A phenylalanine on one helix of the target, a WbqC family protein from Bacteroidota, lay against the second binding loop (CDR2) of a 120-residue nanobody. All structures here were modeled, so every effect on binding is a prediction and not a measurement.

Target sequence: MEYNFLFQKKEITMKTIIHPTYFPNIEFFSNLLKSKNLIFEINDFYQKQTYRNRASIYGSNGKLKLIIPVSFSSSKKEKLKDIRICNNSNWQKNHLKSIQIAYRSSPYFEFFEDYFIEIFEEKEEFLIDITIKSIAIIFNIIEKDLKFKFTSDYQDNYNSDSDFRNLSIRNRRAKKNLIKPYSQVFETEHGFISNLSVIDLIFNEGLNSVNYFNKTNT

Starting nanobody sequence: EVQLVESGGGLVQAGGSLRLSCAASGFTLSDYNNYWYRQAPGKEREWVAAIQSNGKTAYADSVKGRFTISRDNSKNTVYLQMNSLKPEDTAVYYCNVSIRLNLFTKVSYWGQGTQVTVSS

Computed backbone of the complex, before any changes:
């Protein structure tokens, strides 16, 4: 990992400060892959209606949201690390079924399905345990190591090149780089839907999904 | 010590066949996922085929129906049977094994590669 440190006098590696998100979208995930010093922001306050607890996949009727139910009161601010999952519903079974239905006809569904069963087998108490596990499983699927730290406290400001915390907010326009099209299960019915969860790419492109992120966009 | 030794590459005419072998030592192949990758000059390395420890297989779209991955556990060897070869299949082919240490960390081992050249 840090194998060159002894023989190089280099600048401090640029931090990537980012919220852990659930089955991250392609734009978000590309920034995880590019990161050389990944730091998950867990001390920021939880915000409703963000990718902190939700992901989008391509269902038969178009974009489908997977939402982790959380115990949260808007009258009381809570840090992301302290948000508890509301496990009195069958959300894990429902999310797994939604993924299975959405991707059963995809080229790589049978090969990758078992990776996703693991995340839904055991109940977790805290939201960040599920979201980080969802990221780790994706890295495992694509044969990459996930190395990260946590923030120790909340800071309002970071260098703009280090601060990626806006990527957890929905309703952003994609950055200057367009999300390149790839084949999707239901594209003949609803067209290409950009910037879904990276699992949409994985089920459709397999292990060559890594090469999707290696290309430069203009 | 973990070693992957590839063989079976060579020159073949379009439409022909080759079988690549990857013999492993120092660990049991069937405990882990086994992969074939290839890299043509000036191109990115691309995944070709995989066989999981449980025996499930998958193939890149460009080789589906023409290539078959298999494993002989008694010989601790993984194979890539390549049929109906095309000039576009010309590349160095690499055997790869991933050994997962925990949820977040794995170690990858690569063979040195074997050249496959398909002439038209």
């Amino acid at each position: 990992m840090e194998y060159n440190f002894l023989f190089q006098k280099k600048e401090i590696t640029m931090k990537t400060i980012i919220h852990p998100t659930y089955f991250p979208n392609i734009e978000f995930f590309s920034n995880l892959l590019k990161s050389k010093n990944l730091i998950f922001e867990i001390n920021d306050f939880y915000q409703k209606q963000t990718y902190r607890n939700r992901a989008s996949i391509y269902g038969s009727n178009g974009k489908l949201k997977l939402i982790i139910p959380v115990s949260f009161s808007s009258s009381k601010k809570e840090k992301l690390k302290d948000i508890r999952i509301c496990n009195n519903s069958n959300w894990q079974k429902n999310h797994l079924k939604s993924i299975q239905i959405a991707y059963r006809s995809s080229p790589y569904f049978e090969f990758f399905e078992d990776y996703f069963i693991e995340i839904f087998e055991e109940k977790e108490e805290f939201l960040i345990d599920i979201t980080i596990k969802s990221i780790a499983i994706i890295f495992n699927i694509i044969e990459k190591d996930l190395k990260f730290k946590f923030t120790s406290d909340y800071q309002d400001n970071y260098n703009s090149d280090s601060d990626f915390r806006n990527l957890s907010i929905r309703n952003r326009r994609a950055k200057k780089n367009l999300i390149k099209p790839y084949s999707q299960v239901f594209e003949t019915e609803h067209g290409f839907i950009s910037n879904l969860s990276v699992i949409d790419l994985i089920f459709n492109e397999g292990l060559n999904s890594v090469n999707y992120f290696n290309k430069t966009n203009t | 010590e973990v070693q992957l030794v590839e063989s079976g590459g060579g020159l073949v005419q379009a439409g022909g066949s080759l079988r690549l072998s990857c013999a492993a030592s120092g660990f049991t192949l069937s405990d882990y996922n086994n992969y074939w990758y290839r890299q043509a000059p000036g191109k990115e390395r691309e995944w070709v085929a995989a066989i999981q420890s449980n025996g499930k297989t998958a193939y890149a779209d460009s080789v589906k129906g023409r290539f078959t991955i298999s494993r002989d556990n008694s010989k601790n060897t993984v194979y890539l049977q390549m049929n109906s070869l095309k000039p576009e299949d010309t590349a160095v082919y690499y055997c790869n094994v991933s050994i997962r240490l925990n949820l977040f960390t794995k170690v990858s081992y690569w063979g040195q590669g074997t050249q496959v050249t398909v002439s038209s």

Residues are numbered sequentially along each chain, without an antibody numbering scheme. That phenylalanine, target Phe111, met binder Ala50, Gln52 and Ala58, while the framework's Trp47 rested on target Tyr108, Leu207 and Asn208. CDR3 reached a hydrophobic patch and a polar stretch around target Glu143. Each variant was made from the working design, the best nanobody up to that point, and compared with it.

## Variant 1: N54A

In the N54A variant, predicted recognition of the target was far poorer. Binder Asn54, in CDR2, had only grazed target Asp114, and the alanine variant could not be placed reliably. So faint a contact did not explain the loss, although the amide may have supported the loop's shape. Asn54 was retained.

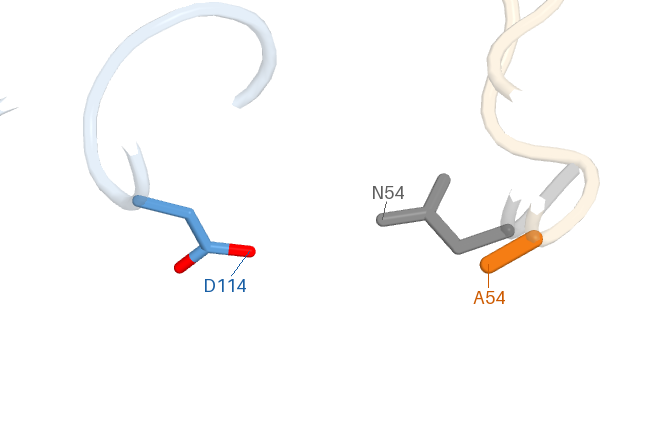
N54A laid onto the earlier pose near target Asp114, with the old side chain gray, the new one orange and target residues blue. These views use one predicted model apiece and draw its polar contacts as dashes; only those that persist from model to model count as bonds in the text.

## Variant 2: R100K

Against the target, the R100K variant was predicted to outperform the working design. In CDR3, Arg100 had hydrogen-bonded to and packed against target Asn140, which lysine hardly touched. Elsewhere, binder Lys56 gained a hydrogen bond to the backbone of target Glu110. The slimmer side chain may have let the binder settle differently while preserving its charge. R100K was carried forward.

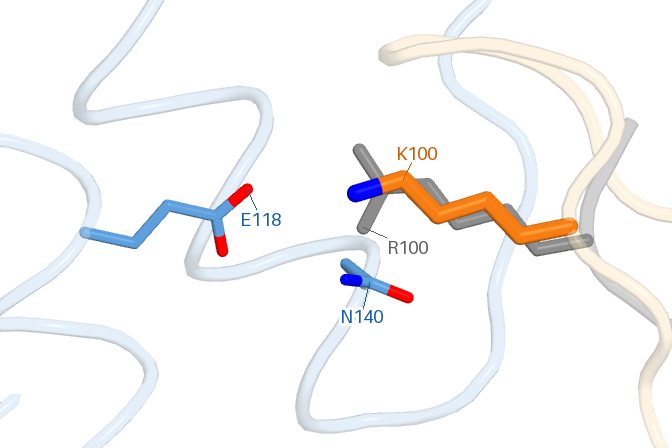
R100K with target Glu118 and Asn140.

## Variant 3: T105N

The computed verdict on T105N was essentially unchanged binding. At this CDR3 position, threonine and asparagine both merely brushed target Asp145, so exchanging these small polar residues probably mattered little. Thr105 stayed.

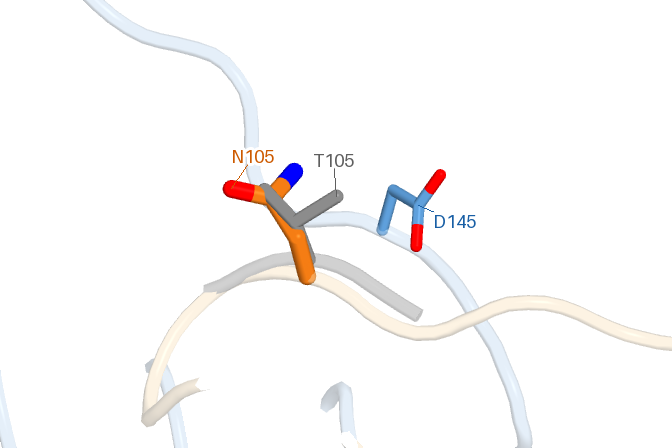
T105N beside target Asp145.

## Variant 4: K106R

For K106R, the predicted binding outlook was positive. Lys106, in CDR3, had hydrogen-bonded to target Asn140 and Asp145 and formed a salt bridge with Glu143. Arginine lost that bridge, along with packing on Asn140 and a bond to its backbone, but packed along target Glu143 and Lys144. Binder Lys100 now lay against Asn140, and binder Ser98 exchanged its hydrogen bond to Glu143 for packing. The broad guanidinium group may have fitted this polar stretch better. K106R joined the working design.

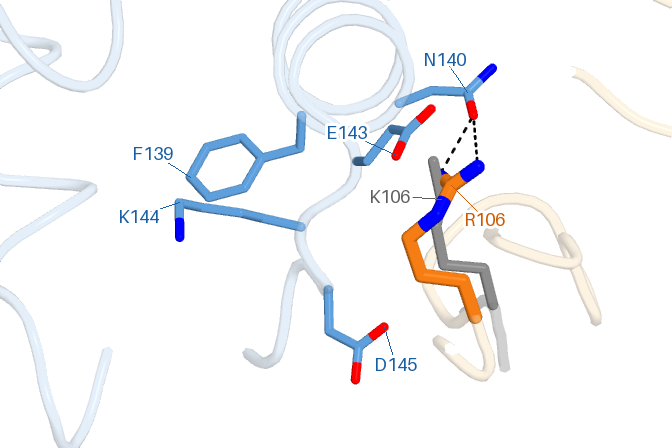
K106R among target Phe139, Asn140, Glu143, Lys144 and Asp145.

## Variant 5: A58D and R106Q

Carrying A58D and R106Q, the binder was expected to bind far worse than the working design. No dependable pose emerged. Binder Ala58 had nestled against target Tyr108 and Phe111, an aromatic surface ill suited to a carboxylate, and glutamine removed Arg106's positive charge beside target Glu143. Either edit could have been responsible, and both were dropped.

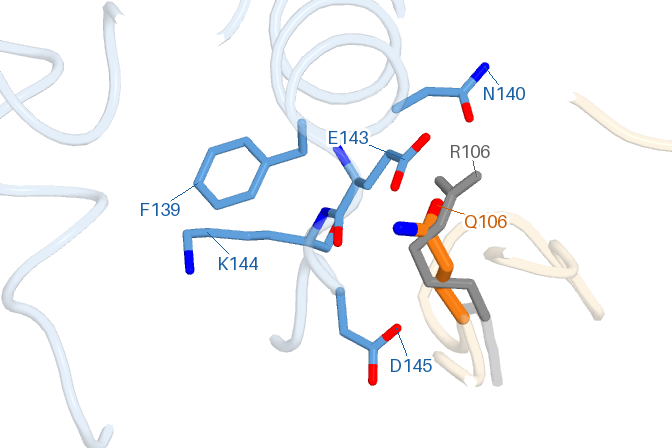
R106Q laid onto the earlier pose, with target Phe139, Asn140, Glu143, Lys144 and Asp145.

## Variant 6: F104Y

With F104Y, modeled recognition of the target was intact. Phe104, in CDR3, had covered target Ile132, Ala136, Leu146 and Phe148 and made a backbone-to-backbone hydrogen bond with Leu146. Tyrosine preserved all of this except the Ile132 contact, suggesting that the ring did the work and the hydroxyl added little. Phe104 was kept.

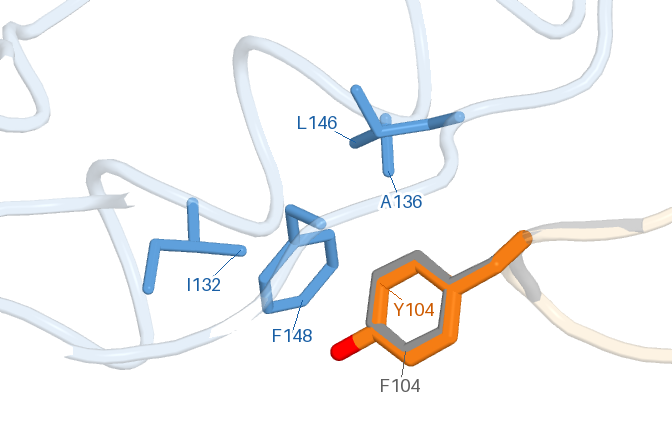
F104Y against target Ile132, Ala136, Leu146 and Phe148.

## Variant 7: A50E

The A50E variant was predicted to perform far worse against the target than the working design. Binder Ala50, in CDR2, had sat directly on target Phe111, and with glutamate the complex had no convincing arrangement. A longer, charged side chain probably found neither room nor enough water there. The edit was discarded.

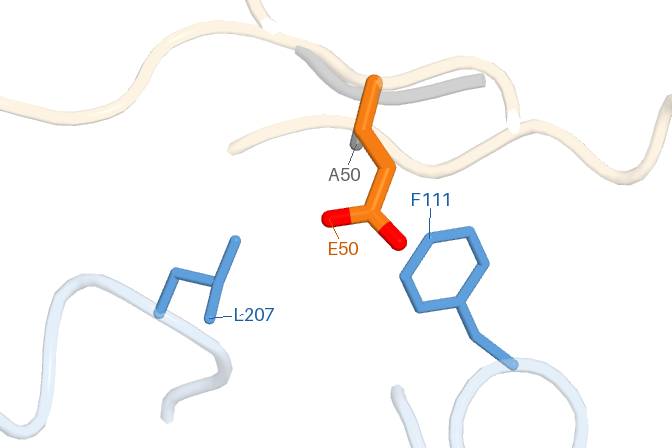
A50E laid onto the earlier pose, with target Phe111 and Leu207.

## Variant 8: F104D and R106N

The verdict on F104D with R106N was sharply reduced predicted binding. The variant could not be positioned with confidence. Aspartate replaced the ring that had covered the hydrophobic patch around target Leu146, while asparagine lacked Arg106's reach and charge beside target Glu143. Both were plausible causes, but their effects were not separated, and neither edit was kept.

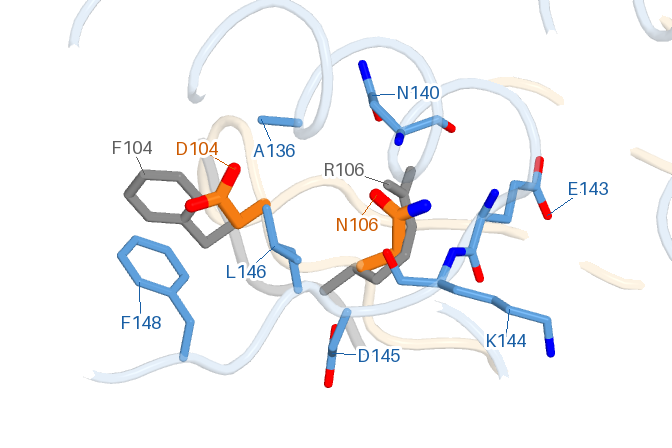
F104D and R106N laid onto the earlier pose, with target Ala136, Asn140, Glu143, Lys144, Asp145, Leu146 and Phe148.

## Variant 9: Y59F

For Y59F, the binding outlook was computed to be neutral. Tyr59, in CDR2, had hydrogen-bonded to target Tyr108 through its own backbone, and phenylalanine did the same. The hydroxyl therefore seemed dispensable. With no gain, Tyr59 remained.

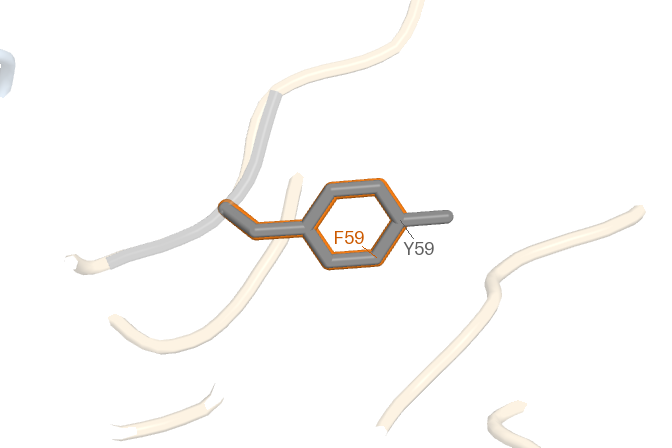
Y59F, with no target residue close enough to be drawn.

## Variant 10: T105N

Carrying T105N, now alongside Arg106, the binder was expected to bind much like the working design. Either residue again made only glancing contact with target Asp145, so the changed neighbor had apparently given the amide no new role. Thr105 was left in place.

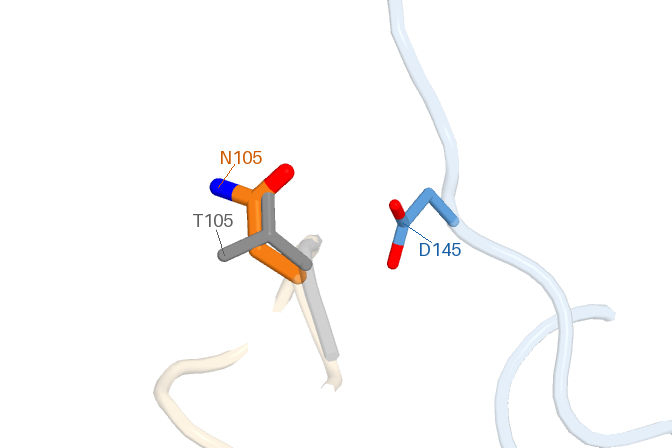
T105N next to target Asp145.

## Variant 11: S98V and K100A

In the variant combining S98V and K100A, predicted recognition was much poorer. Valine packed on target Glu143 as binder Ser98 had, but could not donate a side-chain hydrogen bond. Alanine lost Lys100's charge and its contact with target Asn140. This part of CDR3 may have needed its polar character, though neither edit was isolated. Both were set aside.

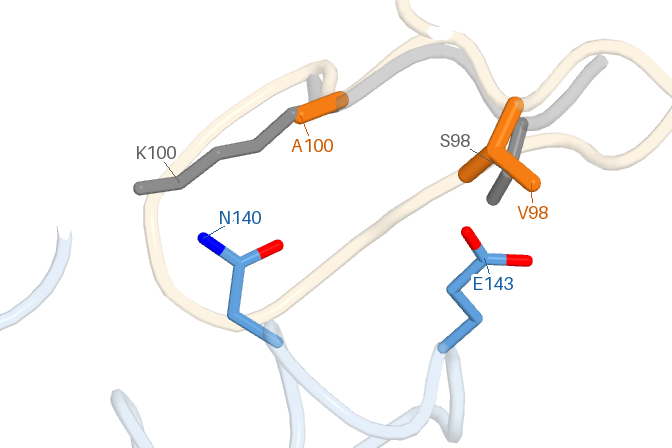
S98V and K100A with target Asn140 and Glu143.

## Variant 12: A50V and Y59M

Against the target, the variant with A50V and Y59M was modeled as performing far below the working design. Val50 still touched target Phe111, but Met59 lost the backbone hydrogen bond to target Tyr108. In the framework, Trp47 lost its packing on Tyr108, and the backbones of Arg45 and Trp47 lost bonds to target Asn211 and Asn208. Binder Ser98 and Arg106 gained polar contacts with target Glu143, evidently too little to compensate. Valine's bulk or the missing ring at 59 may have loosened the framework's seating. Neither edit was retained.

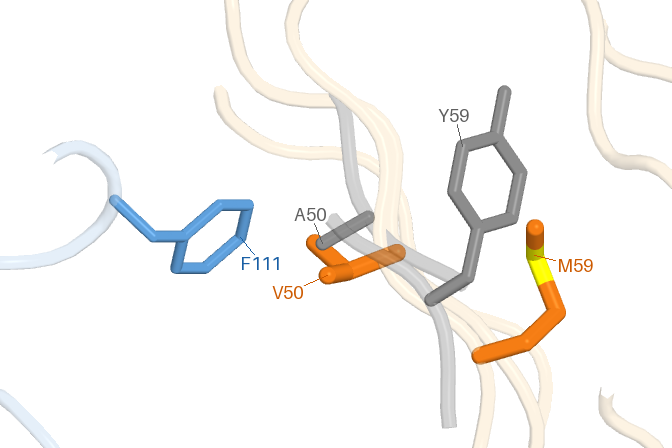
A50V and Y59M with target Phe111.

## Variant 13: S98K

The computed verdict on S98K was greatly reduced binding. Lysine added a salt bridge to target Glu143, where serine had only packed, but the pose shifted. Binder Tyr35 lost its hold on Glu143, and binder Asn33 its hydrogen bond to target Tyr115, while binder Lys56 and Asp61 made new contacts with target Glu110 and Asn208, respectively. The long side chain probably reached its partner by displacing its neighbors. Ser98 stayed.

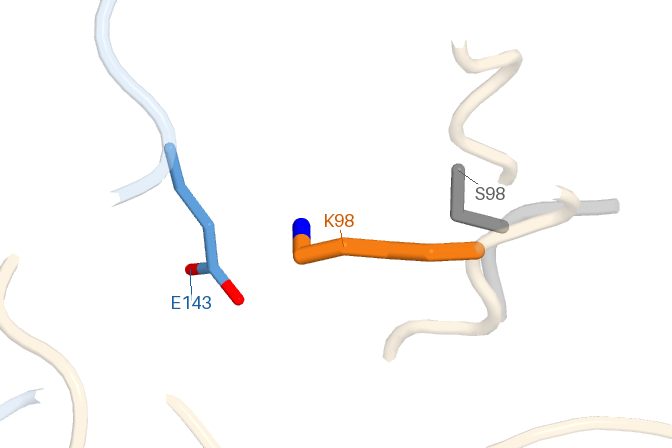
S98K at target Glu143, with the old binder laid onto the new pose.

## Variant 14: K100Y

For K100Y, the predicted binding outlook was strongly negative. Tyrosine kept lysine's packing on target Asn140 and added hydrogen bonds to that residue's backbone and to target Glu143. Binder Arg106 also gained salt bridges to target Glu143 and Asp145. However, the backbone bonds from binder Phe104 to target Leu146 and from binder Arg45 to target Asn211 disappeared. The rigid, uncharged ring may have won local contacts at the expense of the overall fit. Lys100 was retained.

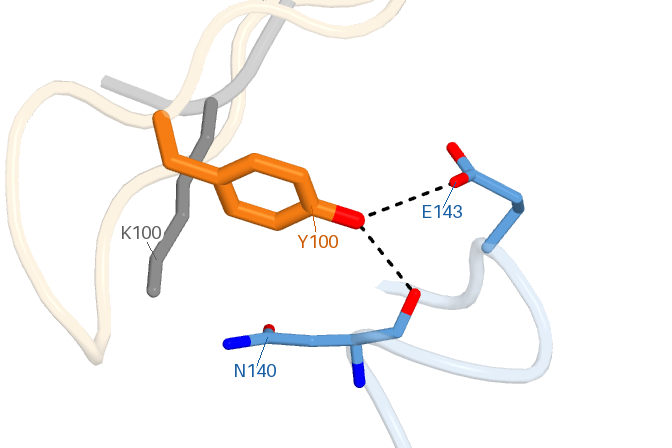
K100Y with target Asn140 and Glu143.

## Variant 15: Q52L and T57I

Carrying Q52L and T57I, the binder was predicted to bind better than the working design. In CDR2, leucine gave up Gln52's hydrogen bond to the backbone of target Phe111 but still packed on that residue, which Ile57, like threonine, scarcely reached. Binder Ser98 and Arg106 regained a hydrogen bond and a salt bridge, respectively, to target Glu143, while Lys100 left target Asn140. A more hydrophobic surface may have suited Phe111, but the credit could not be divided. Both edits were carried forward.

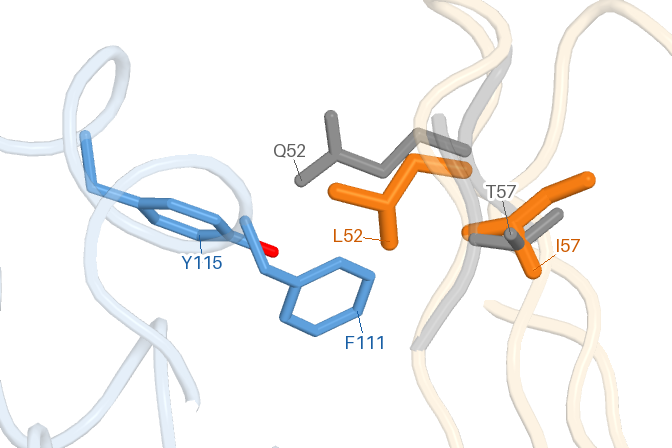
Q52L and T57I with target Phe111 and Tyr115.

## The resulting design

The best design overall combined Q52L, T57I, R100K and K106R, and was predicted to bind far better than the starting nanobody, with a confidently modeled interface.

Final sequence: EVQLVESGGGLVQAGGSLRLSCAASGFTLSDYNNYWYRQAPGKEREWVAAILSNGKIAYADSVKGRFTISRDNSKNTVYLQMNSLKPEDTAVYYCNVSIKLNLFTRVSYWGQGTQVTVSS

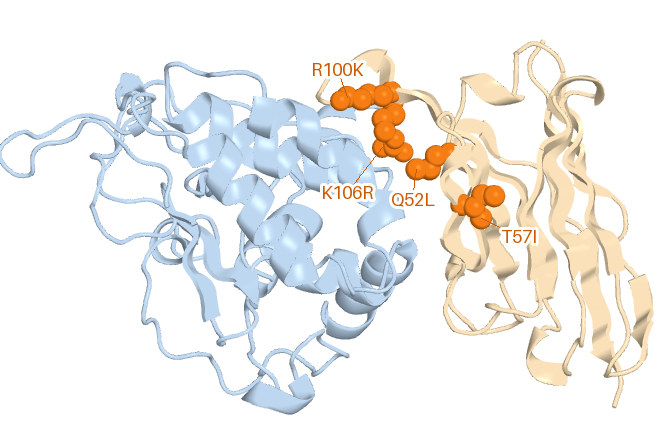
The final complex, with the target pale blue, the binder pale orange and side chains differing from the start as orange spheres.

## What the target favored

Around target Tyr108 and Phe111, the predictions favored close, nonpolar packing: alanines at binder positions 50 and 58, and Leu52 paired with Ile57. Asn54, finally hydrogen-bonded to target Asp114, was worth preserving. Binder Asn33, Tyr35, Arg45, Trp47 and Lys56 were never edited but supplied much of the modeled interface.

In CDR3, the predictions favored an aromatic ring at 104 for the patch around target Leu146, a small serine at 98 and arginine at 106 for target Glu143, and lysine at 100, despite its lack of steady contact in the final model. Positions 59 and 105 tolerated conservative edits.

The modeled outcomes argued against acidic residues on the hydrophobic surfaces, larger side chains at 50 or 98, and loss of positive charge at 100 or 106, although several of these were tested only in pairs. New hydrogen bonds or salt bridges brought no predicted benefit when the pose shifted or backbone contacts elsewhere gave way.